# Supplementary Note: Interface Substitutions in a Nanobody Against a Host Attachment Protein

The target is the host attachment protein from *Ferrimonas*, possibly one domain of it; numbering is sequential along each chain shown.

Target sequence: MPDTWVLVADSCHARFFTNEQASGPIVEQYALTNPSGRLHRGDIVSDRQGHNRKGDMGHEAKAQQEGISRFASSVCETLEQARNEGELGKLYVVAPPQFLGELRKHQSTPLQKHVAQELGKNLATSDVDTIRDALPNRL

Starting nanobody, the first running best: QVQLVESGGGLVQAGGSLRLSCAASGITFDNLILAWYRQDPGKQRALVARIIGNIAKKYDDSVKGRFTISRDNAKNTVHLQMNSLKPEDTAVYYCNAYDPIIKEDYWGQGTQVTVSS

This is the structural model for those sequences.
Amino acid sequence: MPDTWVLVADSCHARFFTNEQASGPIVEQYALTNPSGRLHRGDIVSDRQGHNRKGDMGHEAKAQQEGISRFASSVCETLEQARNEGELGKLYVVAPPQFLGELRKHQSTPLQKHVAQELGKNLATSDVDTIRDALPNRL
Amino acid sequence: QVQLVESGGGLVQAGGSLRLSCAASGITFDNLILAWYRQDPGKQRALVARIIGNIAKKYDDSVKGRFTISRDNAKNTVHLQMNSLKPEDTAVYYCNAYDPIIKEDYWGQGTQVTVSS
Repeated sequence: MPDTWVLVADSCHARFFTNEQASGPIVEQYALTNPSGRLHRGDIVSDRQGHNRKGDMGHEAKAQQEGISRFASSVCETLEQARNEGELGKLYVVAPPQFLGELRKHQSTPLQKHVAQELGKNLATSDVDTIRDALPNRL
Repeated sequence: QVQLVESGGGLVQAGGSLRLSCAASGITFDNLILAWYRQDPGKQRALVARIIGNIAKKYDDSVKGRFTISRDNAKNTVHLQMNSLKPEDTAVYYCNAYDPIIKEDYWGQGTQVTVSS
């Protein structure tokens, strides 16, 4: 039987865990980091003397959203490859509600069928014990 | 600047074993999807084995049970253990690393594996 997977992610980080024994621990196996997740608003706009243009503010927000969408796509591509290779069992997804929405946009129907539960929490930088405690006792 | 270098190829008798290694410089394997491909003369490269993290492994049906892909992130290497070799396994083998964030592939220059009867 393929292992149960747990994806713990936000717009900046995605951490992939496996669980062999339903009541047992999870083990981190893989991670992705969004390069766009480190951009700060000031890093994109250089108009220092108060010359703010409406388009510049819109460009920053749009660029950030596009980076988040691309990141969600890369995360789902990783899950799809595991599914196609027969390595993906049940999938638990832990992410903030906004990023859960982004992930759903990039999930195929067969991949969505693997999702056993979603938790609307940001635990992407939490230690493994905190993550495990937030999940059902049996996975 | 990025360089993947394969090693461990050569001539081996049928039934023998080889261990291919691929070392990277200029890039870190940690978050890359790693693979081995083979190329026969006049043919396109074909997937032999792929690994995602330490757990999601795919093998071509012809090598399943005989070959094992593994990675060592600390040494920045990926390996292909090739057991019970057959003349049909004769090919040039290439190391591949794929970055799913920027959607780019990196390739080695290949190492020859020749299996004699």

Every structure and every change in binding described here is the output of a computational model, not a laboratory observation.

## CDR2 and CDR3 facing the target helices

The first mutant combines R to N at position 50 in CDR2 with K to H at position 103 in CDR3. It ranks far worse than the running best, which stays unchanged. Binder R50 forms a salt bridge with target E85, and binder K103 forms one with target E77. In the mutant, neither new residue has a reliably predicted position. Asparagine is uncharged and histidine is often neutral, so weaker charge pairing probably contributes, though the two effects cannot be separated.

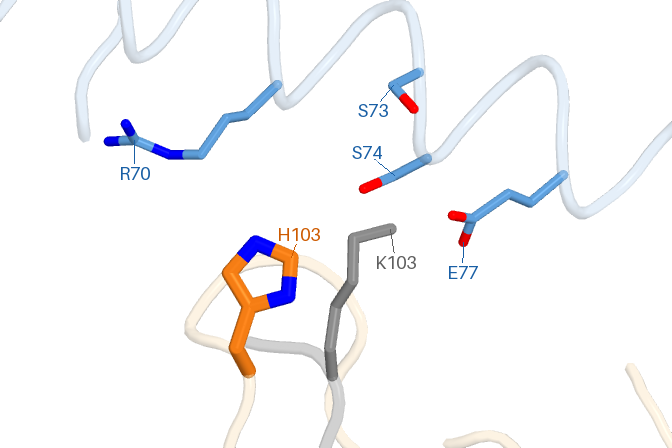
K to H at position 103, with the old side chain in gray, the new one in orange and target residues R70, S73, S74 and E77 in blue. In every panel, a dashed line is a polar contact in that particular model; a bond that most other predictions lack is treated as absent in the text.

The next mutant carries A to H at position 56 in CDR2. It is far inferior by the score, and the running best is retained. Binder A56 is a small side chain resting against target W5 and E87. The model gives no trustworthy placement for H56, so its new contacts cannot be read. The much larger, polar ring may simply fit poorly where alanine sat.

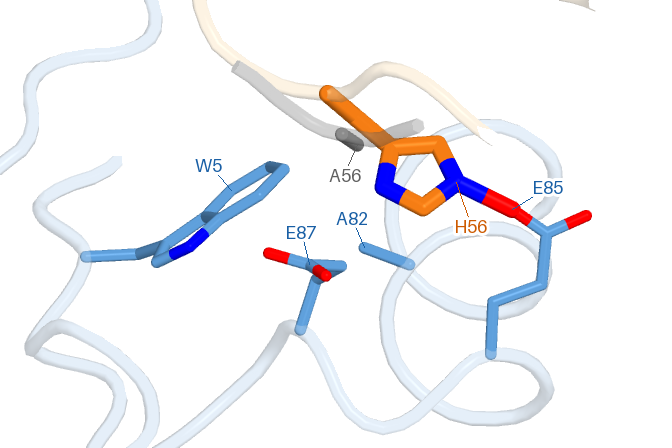
A to H at position 56, shown with target residues W5, A82, E85 and E87.

Two CDR3 substitutions follow together: Y to R at position 98 and I to L at position 101. The pair comes out behind in the prediction and is not carried forward. Binder Y98 hydrogen-bonds to target E77 and packs against it, while binder I101 sits on target L32 and F71. The mutant's interface is too uncertain to compare. Arginine could in principle pair with E77, and leucine is as hydrophobic as isoleucine, so the contacts leave this result unexplained.

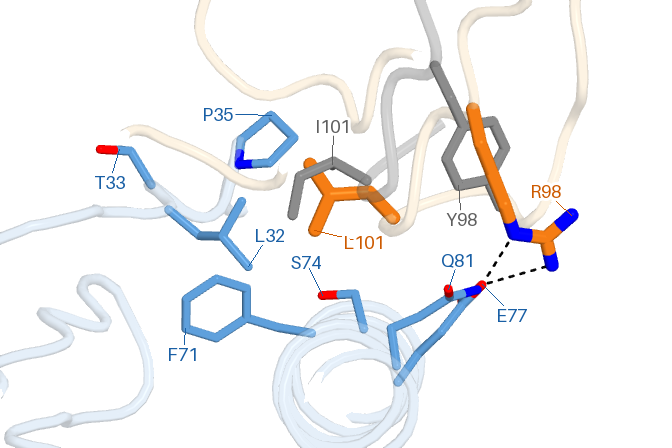
Y to R at position 98 and I to L at position 101, shown with target residues L32, T33, P35, F71, S74, E77 and Q81.

## CDR1 beside the target strand

This mutant joins N to I at position 31 with L to Y at position 32, both in CDR1. It ranks worse than the running best, which remains in place. The backbone of binder residue 31 hydrogen-bonds to target Y30 before and after the change, and binder residue 32 makes only slight contact with Y30 in either form. Nothing in these contacts accounts for the loss.

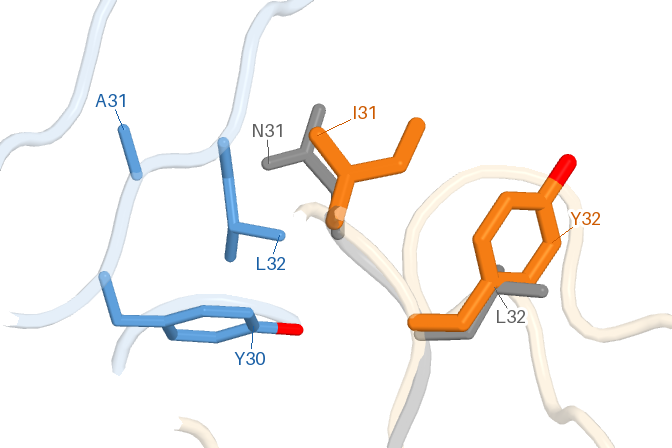
N to I at position 31 and L to Y at position 32, shown with target residues Y30, A31 and L32.

Here N to D at position 31 accompanies the same L to Y at position 32. The mutant is inferior by the score, and the running best does not change. Once more the backbone hydrogen bond from position 31 to target Y30 persists, and position 32 stays marginal. Away from the substitutions, however, the salt bridge between binder K103 and target E77 disappears. That loss may contribute, but the model does not show which substitution, if either, causes it.

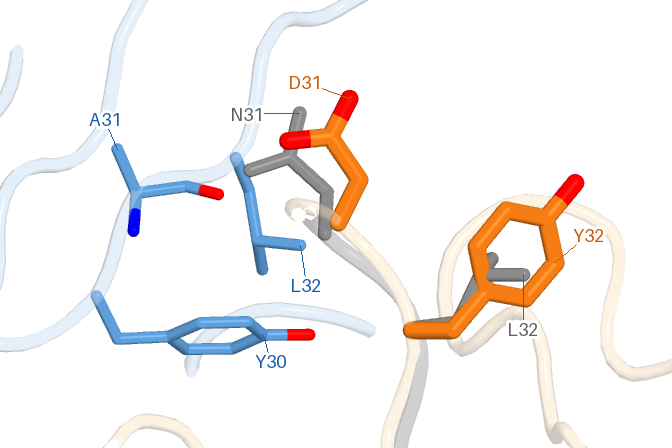
N to D at position 31 and L to Y at position 32, shown with target residues Y30, A31 and L32.

## CDR2 position 57 beside Q81 and E87

The next mutant has K to I at position 57 in CDR2. It ranks better than the running best and replaces it. Binder K57 only grazes target E85 and E87, whereas I57 packs against target Q81 and E87. Elsewhere, the side chain of binder N31 gains a hydrogen bond to the backbone of target A31, and binder I52 reaches target T78, while A56 loses its packing on E87. Closer packing by a hydrophobic side chain plausibly outweighs the lysine's loosely placed charge.

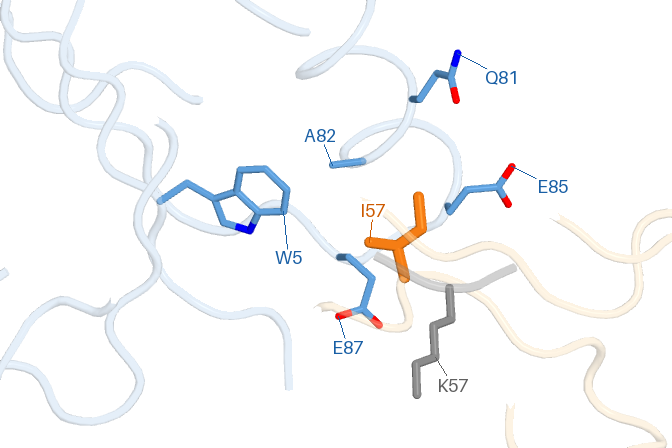
K to I at position 57, shown with target residues W5, Q81, A82, E85 and E87.

Position 57 then changes from I to R. This mutant is expected to hurt binding, so I57 stays. The arginine touches target E87 only lightly and no longer packs on Q81. Binder A56 regains its contact with E87, but I52 loses T78, and the backbone hydrogen bond between binder N54 and target Q29 is gone. A positive charge near acidic residues seems insufficient when it forms no salt bridge.

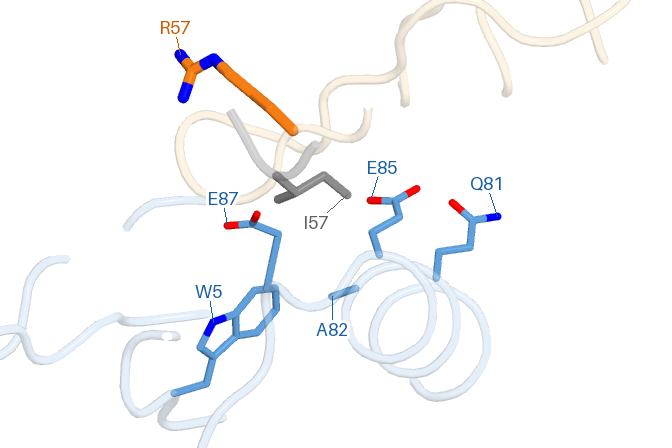
I to R at position 57, shown with target residues W5, Q81, A82, E85 and E87.

Another mutant pairs I to P at position 57 with K to R at position 103. It comes out behind in the prediction, leaving the running best as it was. P57 has no lasting contact with the target, where I57 packs on Q81 and E87. R103 hydrogen-bonds to target S73 but lacks the salt bridge that K103 makes with E77. Binder I55 also loses target T18, and K58 loses E85. The reduced contact fits the poorer rank, without assigning blame to either substitution.

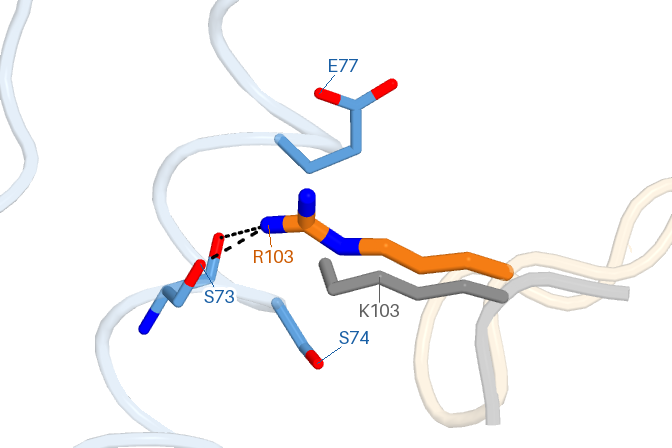
K to R at position 103, shown with target residues S73, S74 and E77.

## CDR1 and CDR3 around target L32

This mutant combines L to F at position 32 in CDR1 with P to K at position 100 in CDR3. It ranks far worse, and neither substitution is kept. Binder L32 lies at the edge of target Y30; binder P100 packs on target L32 and uses its backbone to hydrogen-bond to target S74. The predicted arrangement of the mutant is too unsure to show what replaces these contacts. A charged lysine is a poor match for target L32, which may be part of the cause.

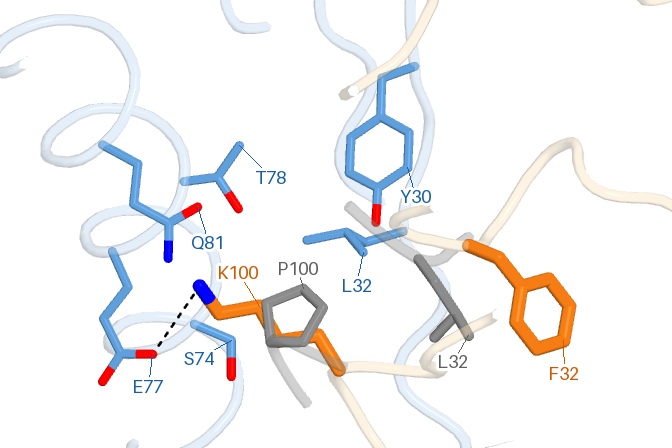
L to F at position 32 and P to K at position 100, shown with target residues Y30, L32, S74, E77, T78 and Q81.

## CDR2 and CDR3 at positions 54, 56 and 103

A to V at position 56 comes next. The mutant is superior by the score and becomes the running best. Yet the binder side chain makes only slight contact with target E87 both before and after. Valine is somewhat larger and more hydrophobic than alanine, but the listed contacts do not reveal why it should help.

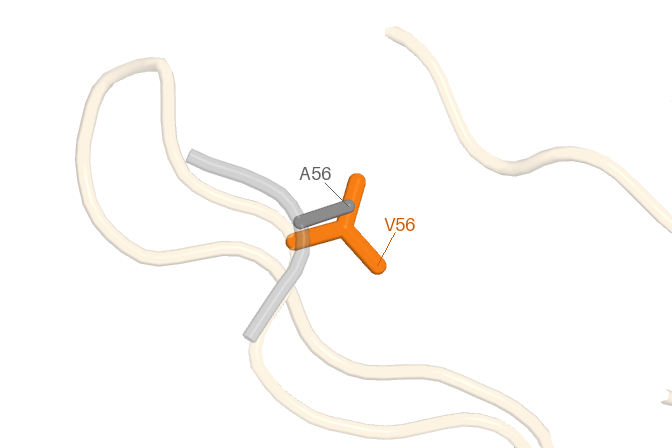
A to V at position 56, with no target residue close enough to be drawn.

The following mutant brings N to Y at position 54 in CDR2 together with K to R at position 103 in CDR3. It comes out ahead in the prediction, and both substitutions are carried forward. The backbone hydrogen bond between binder residue 54 and target Q29 is unchanged. R103 keeps the salt bridge with target E77 and adds a hydrogen bond to target S73. That extra polar contact may help, although the share owed to Y54 remains unknown.

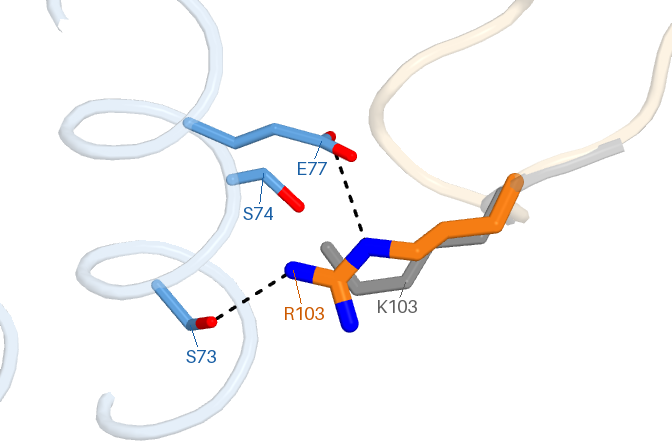
K to R at position 103, shown with target residues S73, S74 and E77.

Position 103 is then changed from R to Y. The mutant is far inferior by the score, so R103 remains. Tyrosine packs on target R70 and hydrogen-bonds to target S74, but the salt bridge with E77 and the hydrogen bond to S73 are both lost. A neutral side chain cannot replace the positive charge facing E77, a likely reason for the drop.

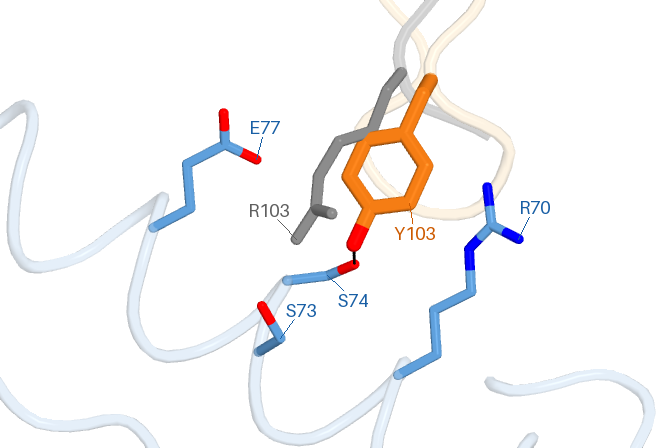
R to Y at position 103, shown with target residues R70, S73, S74 and E77.

## CDR2 and CDR1 around target Y30

G to A at position 53 in CDR2 gives a mutant that ranks far worse than the running best, which is kept. Binder G53 lies close to target Q29 and Y30 without packing firmly on either. The model cannot place A53 with confidence. Even one added methyl group may be too much here, though no surviving contact confirms it.

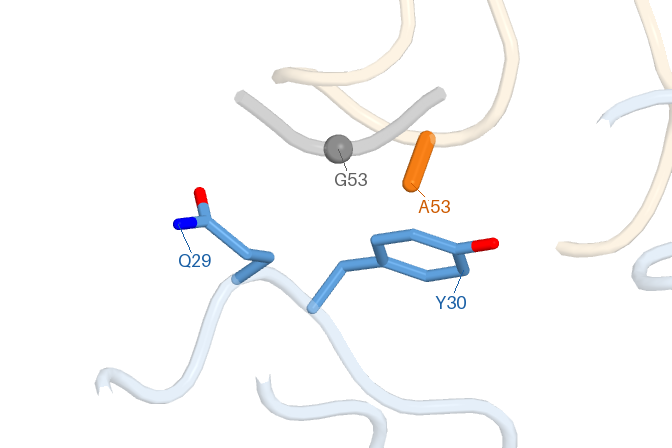
G to A at position 53, shown with target residues Q29 and Y30.

In CDR1, position 33 changes from I to F. The substitution is expected to hurt binding and is dropped. F33 packs on target Y30, T78 and Q81, which I33 only brushes. In exchange, binder I52 shifts from T78 to Q81, and I57 from Q81 to E85. The larger aromatic ring perhaps gains its own contacts at its neighbors' expense.

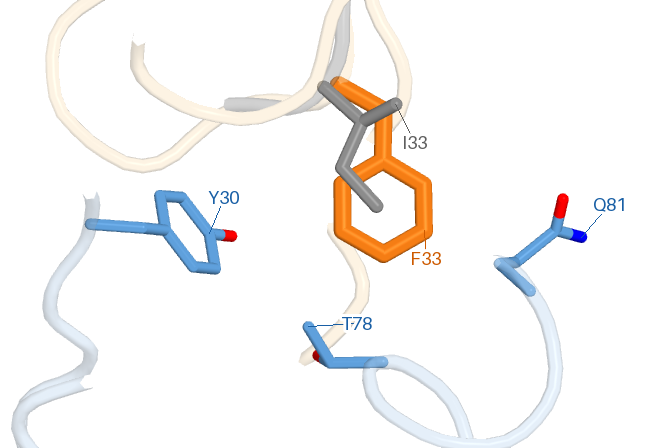
I to F at position 33, shown with target residues Y30, T78 and Q81.

The last mutant combines N to D at position 31 with Y to N at position 54. It ranks worse, and the running best stands. D31 keeps the backbone hydrogen bond to target Y30 but loses the side-chain hydrogen bond to the backbone of target A31. The backbone bond from position 54 to target Q29 survives, and binder R50 gains a salt bridge with target E85. The lost side-chain bond may matter, but the reversal at position 54 is an equally open explanation.

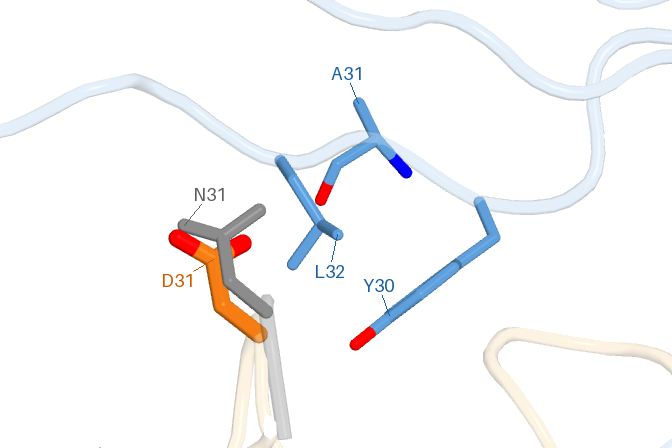
N to D at position 31, shown with target residues Y30, A31 and L32.

## The final complex

The overall best carries Y54, V56, I57 and R103, and is predicted to be far better than the starting nanobody.

Final nanobody: QVQLVESGGGLVQAGGSLRLSCAASGITFDNLILAWYRQDPGKQRALVARIIGYIVIKYDDSVKGRFTISRDNAKNTVHLQMNSLKPEDTAVYYCNAYDPIIREDYWGQGTQVTVSS

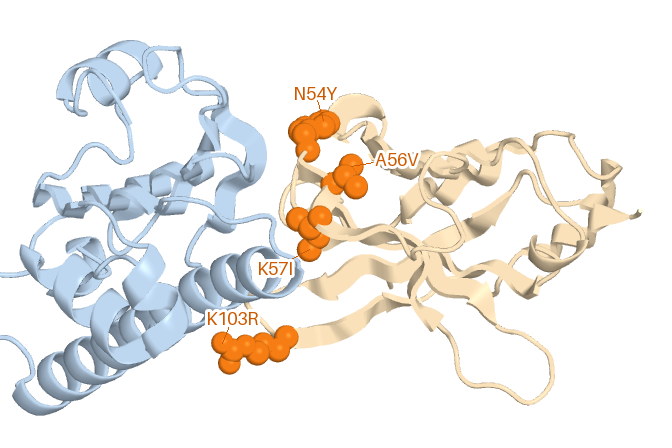
The whole final complex, with the target in pale blue, the binder in pale orange and the side chains that differ from the start as orange spheres.

## What this target wants from a binder

The predictions favor a positive charge at position 103, facing target E77; arginine can also reach S73, while tyrosine is strongly disfavored. At position 57 they favor isoleucine, packed on Q81 and E87, over lysine or arginine; proline also fails, but only in a paired test. Position 56 suits small hydrophobic valine better than alanine, and histidine poorly.

Position 53 is best left as glycine, and position 33 as isoleucine. Asparagine at 31 can bond to the target strand through both backbone and side chain; its replacements do worse, always alongside another change. In CDR3, Y98 meets E77, P100 meets L32 and S74, and I101 lies on L32, P35 and F71. Keeping all three is the cautious choice, since their replacements were tested only in pairs. Tyrosine at 54 is compatible with the best design, but its own benefit is unproven.

Overall, the model favors hydrophobic side chains that pack closely and positive charges that actually pair with the target's acidic residues. It advises against bulk at position 53 and against giving up the charge at position 103.